# Fitting a helical minibinder to an Enterobacterales adhesin

A surface that mixes greasy and polar groups poses a double problem. A binder must cover the exposed rings and hydrocarbon side chains while supplying partners for the polar groups that it cuts off from water. The site on this Enterobacterales adhesin is such a surface, with tyrosine, proline and isoleucine lying among amides and hydroxyls.

Target sequence: MLAGIILPGKKVPNVSTGIISESVAFSTKQLDKKFKHAADFDVTTTRKNGDTIAEYQTAIKSHLDNKTTYEHGTYLLVPESKVFFNPQTNNVVVVDKSGNFVSGWKLDPQTKQYENFINNGTLR

Starting binder, 73 residues: SQEELERLAEEIEELQAFLAAFKENIVELEPELKAALGARDRKAIRIKKNALGVFYLMKKKAERKIREKRALQ

Predicted starting complex, target first:
């Protein structure tokens, strides 16, 4: 039902049922570089090839388009980035200000870092 | 000023959109938690409780921010 909505400032609110993943650019190079996180998105193989990189991209798109995922906060290492967070999986996906996929991983809800992210929108 | 009032109105409208999104997720997750409790599915219970906790917190924060911004109008 709902995807992340970009909060006010310099953007127009997205249609909540829009397909967020269609506005995100994926590069094979970046997916390859970040494949170490694929297991967090239920990509169970460790073999990395064109098929499993495509599977990883599909998993990231599914996260972005999940109705429970919403836009929350920014990743400190990537200026003006957007974070798309799903509270059911605790997964985040980071997209830079130009709309490029940067990374994604699973947060640990038992950490102070998680509490700070939830409360303040600061992802480390 | 008139510019400040217009900016506050825009911020409130966007907060209301997020608030509606949080409420919708709560409405859908509550029966899912009840189903998980009835099935004694410990993993699903933990997952749904965490997600509901986050959405309840975000709902309260959005409501508070809306009240604060309306007070400035």
């Amino acid at each position: 039902m709902l995807a992340g909505i970009i909060l006010p400032g310099k953007k127009v609110p997205n249609v909540s049922t829009g397909i967020i993943s269609e506005s995100v650019a994926f590069s094979t190079k970046q997916l390859d570089k970040k494949f170490k996180h694929a297991a967090d998105f239920d990509v169970t193989t460790t073999r990395k090839n064109g098929d499993t990189i495509a599977e990883y991209q599909t998993a990231i798109k599914s996260h972005l388009d999940n109705k429970t995922t919403y836009e929350h906060g920014t990743y400190l290492l990537v200026p003006e980035s957007k974070v798309f967070f799903n509270p059911q999986t605790n997964n985040v996906v980071v997209v830079d200000k130009s709309g490029n996929f940067v990374s994604g991983w699973k947060l640990d809800p038992q950490t102070k870092q998680y509490e700070n992210f939830i409360n303040n929108g600061t992802l480390r | 000023s008139q510019e400040e009032l217009e900016r506050l109105a825009e911020e409130i409208e966007e907060l209301q959109a997020f608030l509606a999104a949080f409420k919708e997720n709560i409405v859908e997750l509550e029966p899912e938690l009840k189903a998980a409790l009835g099935a004694r599915d410990r993993k699903a219970i933990r997952i749904k409780k965490n997600a509901l906790g986050v959405f309840y917190l975000m709902k309260k924060k959005a409501e508070r921010k809306i009240r604060e911004k309306r007070a400035l109008q």

All structures and effects on binding described here came from computation, and none was measured.

Initially, the binder's first helix lay against the target's N-terminal segment, K67 and Y70, while its second helix met target residues including P87, Q88 and I118. Each round made one or more substitutions in the running best, which at first was the starting binder.

## Round 1: V to A at position 54

V54, in the binder's second helix, rested against the target's P87 and I118. With alanine there, the design underperformed badly in silico, and no reliable bound arrangement emerged. Removing two methyl groups probably left a hydrophobic space unfilled.

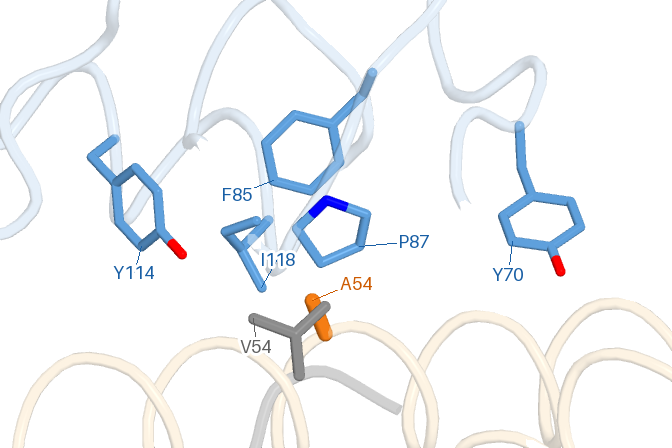
V to A at position 54 near target P87 and I118, with the old side chain gray, the new one orange and target residues blue. Here and below, any dashes link polar atoms that lie close in one sampled model; only those that persist from model to model count as bonds in the text.

## Round 2: A to G at position 20, A to V at 51, V to K at 54

Binder A20 had no lasting target contact, A51 lay against target P87 and Q88, and V54 against P87 and I118. The variant was far less likely to bind, by the model, which could not place it with confidence. A buried lysine charge, crowding at 51 or a helix loosened by glycine could each have contributed.

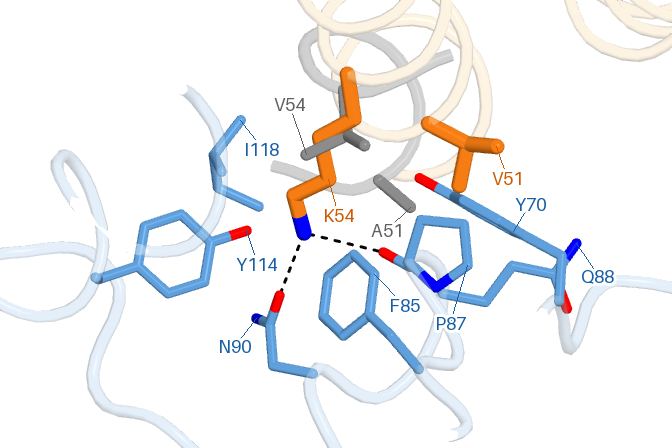
V to K at position 54 and A to V at 51, near target P87, Q88 and I118.

## Round 3: N to Q at position 25

N25, in the binder's first helix, only grazed the target's K67 and T68. Glutamine outperformed it in silico, and this design became the running best. Q25 lay against T68 and hydrogen-bonded to it, suggesting that an extra methylene brought the amide within reach. The binder also shifted: its F18 left target I6 and gained K11, and its A21 met target P13.

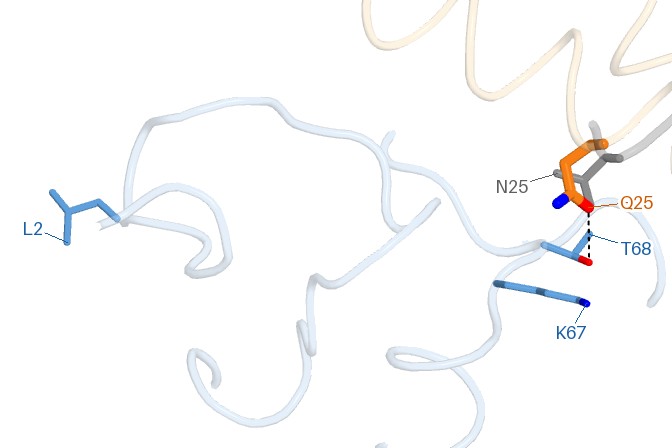
N to Q at position 25, near target K67 and T68.

## Round 4: N to H at position 50, M to Q at 58

In the second helix, N50 hydrogen-bonded to the target's Y114 and the backbone of P87, while M58 touched target Y70, H72 and I118. This pair underperformed the running best by a wide margin in silico, with no dependable pose. A histidine ring may have been unable to reproduce the amide's bonds, but the round could not separate the two substitutions.

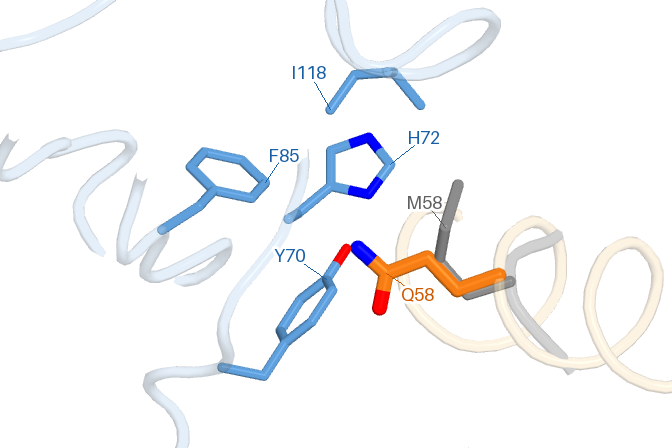
M to Q at position 58 near target Y70, H72 and I118, with the variant laid onto the earlier design's pose.

## Round 5: F to M at position 18, Q to L at 25, V to M at 54

Binder F18 touched target K11, V12, P13 and E71. Q25 bonded to target T68, and V54 met P87 and I118. By the model, binding became far less likely, and the complex had no convincing geometry. The variant had given up an aromatic ring, a hydrogen-bonding amide and a compact branched side chain, any of which might have mattered.

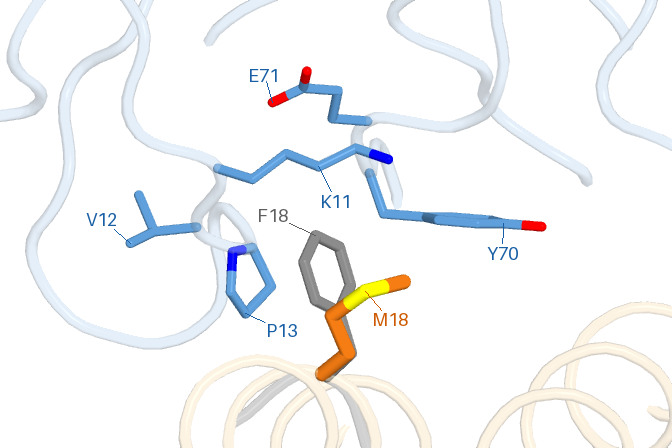
F to M at position 18 near target K11, P13 and E71, with the variant laid onto the earlier design's pose.

## Round 6: F to W at position 18, M to Q at 58

Binder F18 still lay along target K11 to P13 and E71, and M58 against Y70, H72 and I118. The variant was more likely to bind, by the model, and both substitutions were carried forward.

W18 kept those neighbors and added a hydrogen bond to the K11 backbone, while Q58 bonded to the I118 backbone. Binder V54 gained target Y70, although Q25 lost T68. Either new bond may have helped. Because glutamine was acceptable at 58 here, histidine at 50 became the likelier cause of the round 4 result.

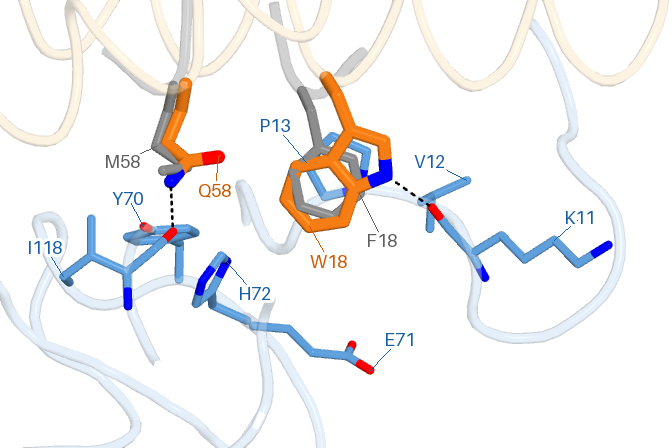
F to W at position 18 and M to Q at 58, with target K11, P13, Y70 and I118.

## Round 7: A to F at position 21

The methyl group of A21, in the first helix, touched target P13. The phenylalanine variant outperformed the running best in silico and replaced it. F21 settled against target Y70, probably covering ring surface that alanine could not reach. Binder Q25 regained its bond to T68 and L29 met target Q88, while V54 lost Y70.

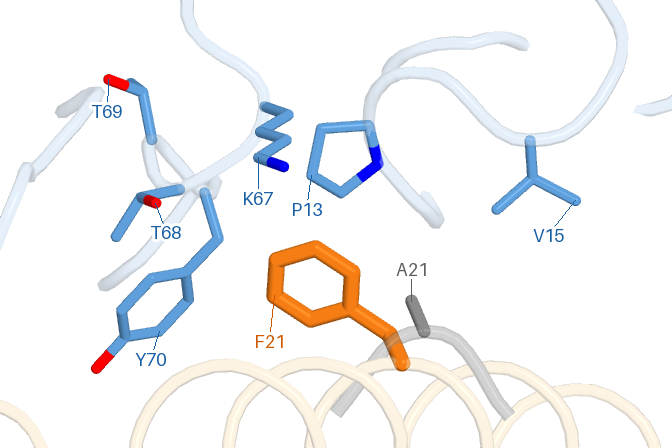
A to F at position 21, near target P13 and Y70.

## Round 8: A to V at position 17, W to Y at 18, K to H at 61

Binder A17 touched target V12. W18 bonded to the K11 backbone and lay against P13 and Y70, while K61, in the second helix, bonded to the backbone of target N119. Together the substitutions made binding more likely, by the model, and all three entered the running best.

V17 made no lasting contact, and H61 leaned on N119. Y18 lay against Y70 and bonded to the backbone of target E71. Binder Q58 traded its I118 bond for bonds to Y70 and H72, Q25 nestled against T68, and L29 left Q88. A better fit around Y70 was a plausible explanation, though no single substitution could be credited.

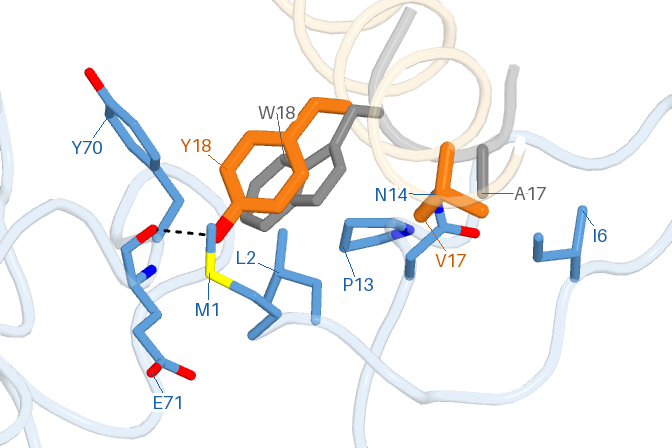
W to Y at position 18 and A to V at 17, near target P13, Y70 and E71.

## Round 9: F to Y at position 21, N to D at 50

Binder F21 covered target P13 and Y70, and N50 hydrogen-bonded to target N90, Y114 and the P87 backbone. In silico, the variant underperformed severely.

Y21 kept Y70 and bonded to the T68 backbone, but D50 lost the asparagine's bonds and merely brushed the target. Aspartate carries a charge and cannot donate a hydrogen bond to a backbone carbonyl, which made it the more probable cause.

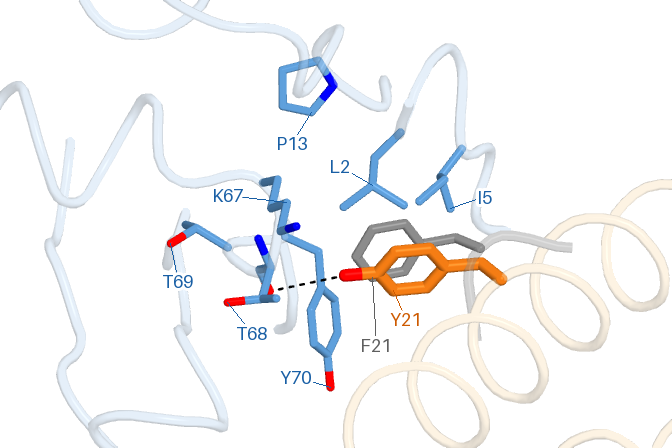
F to Y at position 21, near target P13, T68 and Y70.

## Round 10: F to A at position 22, N to Y at 50

Binder F22 lay against target Y70, and N50 held its bonds to P87, N90 and Y114. The model judged this variant far less likely to bind and found no trustworthy placement for it. Alanine removed a ring from beside Y70, while tyrosine was probably too large for the asparagine's niche. Either could have been enough.

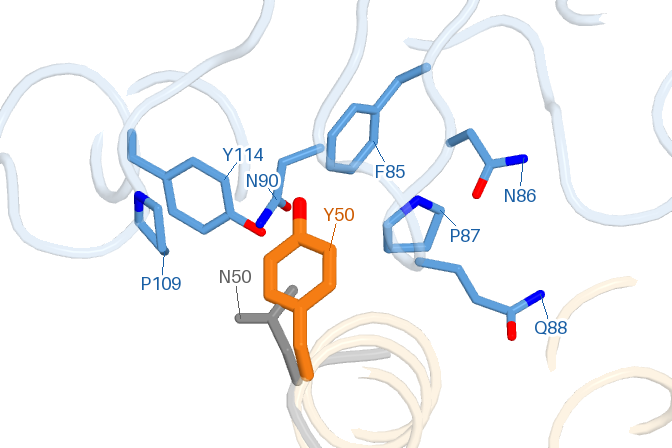
N to Y at position 50 near target P87, N90 and Y114, with the variant laid onto the earlier design's pose.

## Round 11: E to D at position 14, E to R at 28, Q to K at 58

In the first helix, E14 had no stable contact and E28 only skimmed target K67. Binder Q58 bonded to target Y70 and H72. The combination greatly underperformed in silico.

The binder adopted a different pose, with K58 touching target V15 and bonding to the K67 backbone, and neither D14 nor R28 holding a contact. Lysine, a charged donor, may have been a poor replacement for the neutral amide, and arginine may have been repelled by K67.

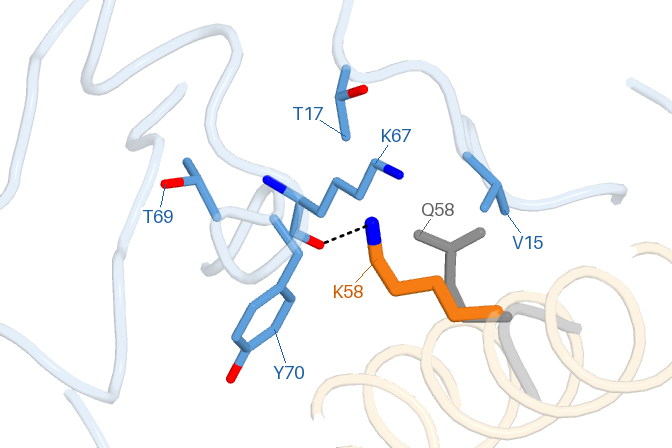
Q to K at position 58 near target V15 and K67, with the old binder laid onto the new pose.

## Round 12: E to H at position 14, V to W at 17

Neither E14 nor V17 of the binder held a persistent target contact. The variant was about as likely to bind as the running best, by the model, and was not kept. H14 reached target K10, and W17 reached P13 and T17. These peripheral contacts apparently added little.

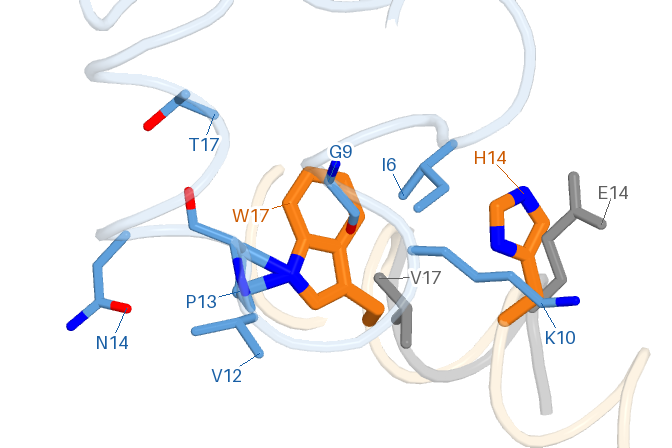
V to W at position 17 and E to H at 14, near target K10, P13 and T17.

## Round 13: I to R at position 47

I47, in the second helix, touched target Q88. Arginine performed about equally in silico, so isoleucine stayed. R47 also lay against Q88, perhaps because its hydrocarbon stem could serve the same purpose. Elsewhere, binder K48 leaned on Q88 and H61 bonded to N119, while Q25 lost T68.

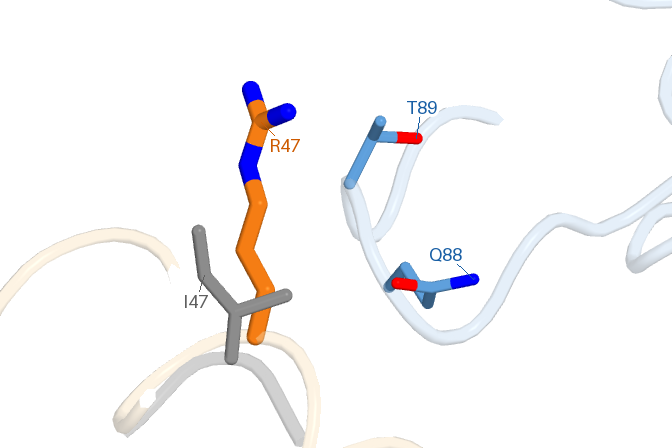
I to R at position 47, beside target Q88 and T89.

## Round 14: H to Q at position 61

Binder H61 rested against target N119. By the model, glutamine left the likelihood of binding essentially unchanged, and histidine was retained. Q61 hydrogen-bonded to N119, and binder Q58 added a bond to the I118 backbone. These bonds may simply have replaced equally good ones to water.

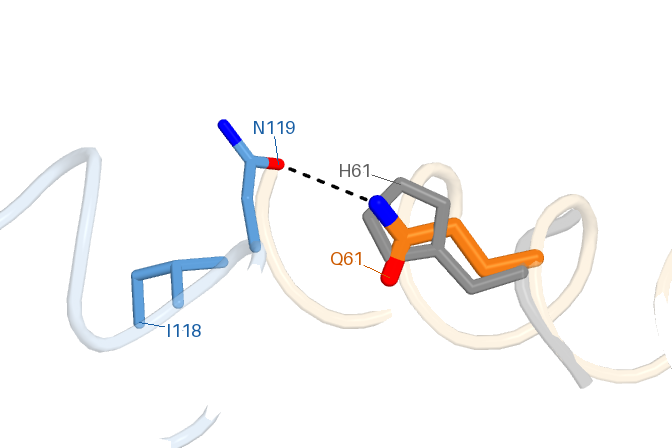
H to Q at position 61, near target I118 and N119.

## Round 15: F to T at position 55, Q to M at 58

F55, in the second helix, spanned target T68, Y70 and P87, and Q58 bonded to Y70 and H72. The result underperformed heavily in silico.

T55 scarcely reached P87, M58 touched Y70 and H72 without hydrogen bonding, and binder Q25 lost its bond to T68. Methionine had served at 58 in earlier running bests, so the missing ring was the stronger suspect, though it was not tested alone.

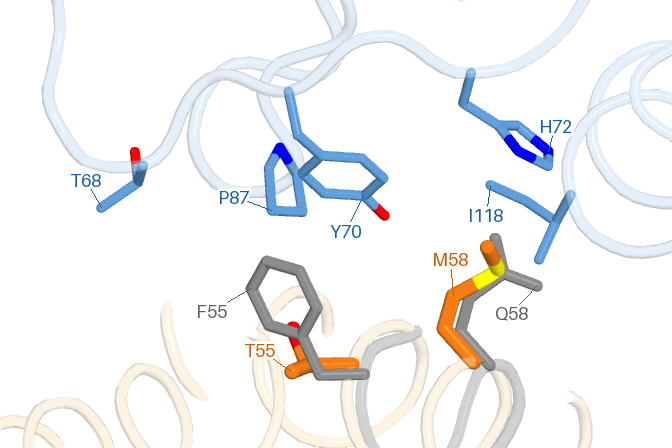
Q to M at position 58 and F to T at 55, near target T68, Y70, H72 and P87.

## Round 16: V to L at position 54

Binder V54 sat against target P87 and I118. Leucine made the design far less likely to bind, by the model. L54 additionally reached target Y70 and F85, but the binder shifted, and its N50 lost the bonds to P87 and N90. The larger side chain seemed to gain contacts by displacing its own helix.

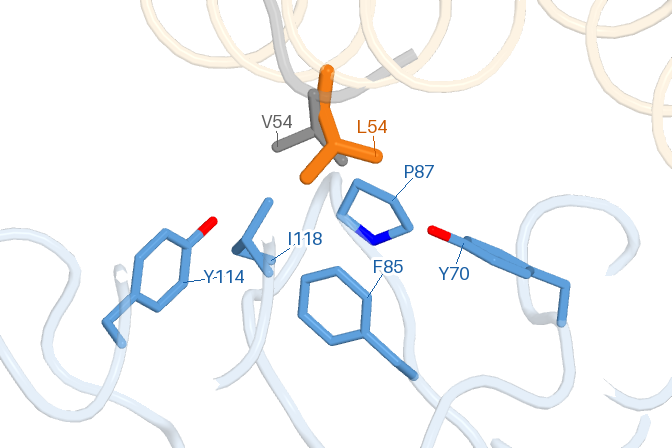
V to L at position 54, among target Y70, F85, P87 and I118.

## Round 17: V to M at position 54

The running best still had V54 against target P87 and I118. With methionine, it underperformed by a large margin in silico. M54 extended to target F85 and Y114, while binder N50 lost its bonds to N90 and Y114. Even a flexible side chain apparently could not add bulk here without disturbing the neighboring polar network.

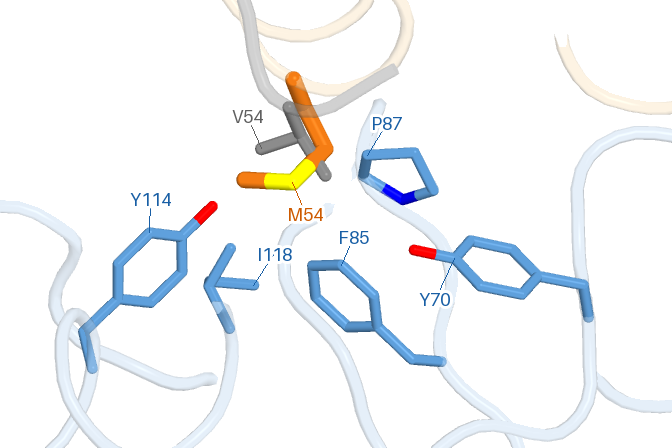
V to M at position 54, among target F85, P87, Y114 and I118.

## The final design

The best design overall came from round 8: SQEELERLAEEIEELQVYLAFFKEQIVELEPELKAALGARDRKAIRIKKNALGVFYLQKKHAERKIREKRALQ

It differed from the start at V17, Y18, F21, Q25, Q58 and H61. It far outperformed the starting binder in silico, and its interface was predicted with confidence.

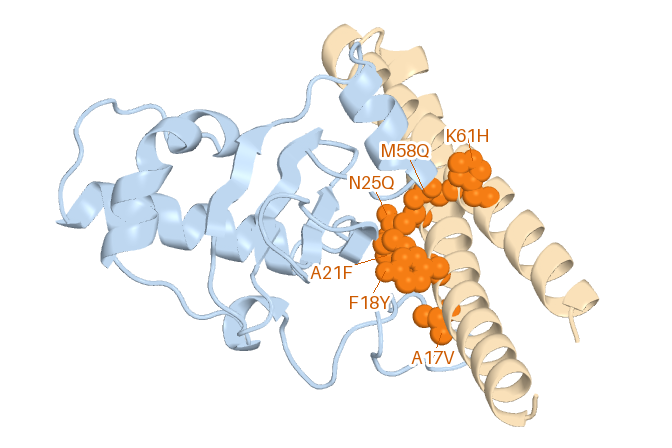
The whole final complex, with the target pale blue, the binder pale orange and side chains that differ from the start as orange spheres.

## What this target wants from a binder

The predictions favored a compact hydrophobic side chain at binder position 54, against target P87 and I118. Valine appeared to fit closely, since smaller alanine and larger leucine and methionine each did far worse as single substitutions. They also favored asparagine at 50, bonded to target P87, N90 and Y114. Every variant with histidine, aspartate or tyrosine there fared badly, although each carried another substitution.

Around target Y70, the predictions favored aromatic side chains at binder positions 18, 21, 22 and 55, with only the phenylalanine at 21 tested in isolation. Glutamine suited position 25, where it reached target T68, and position 58, where it bonded to Y70 and H72. Binder A51 and K48 completed the contact with target Q88. Positions 14, 17, 47 and 61 were more permissive, and new contacts there did not by themselves improve predicted binding.

The changes to avoid, by the model, were resizing position 54, replacing the amide at 50, putting a charge at 50, 54 or 58, and stripping rings from around Y70.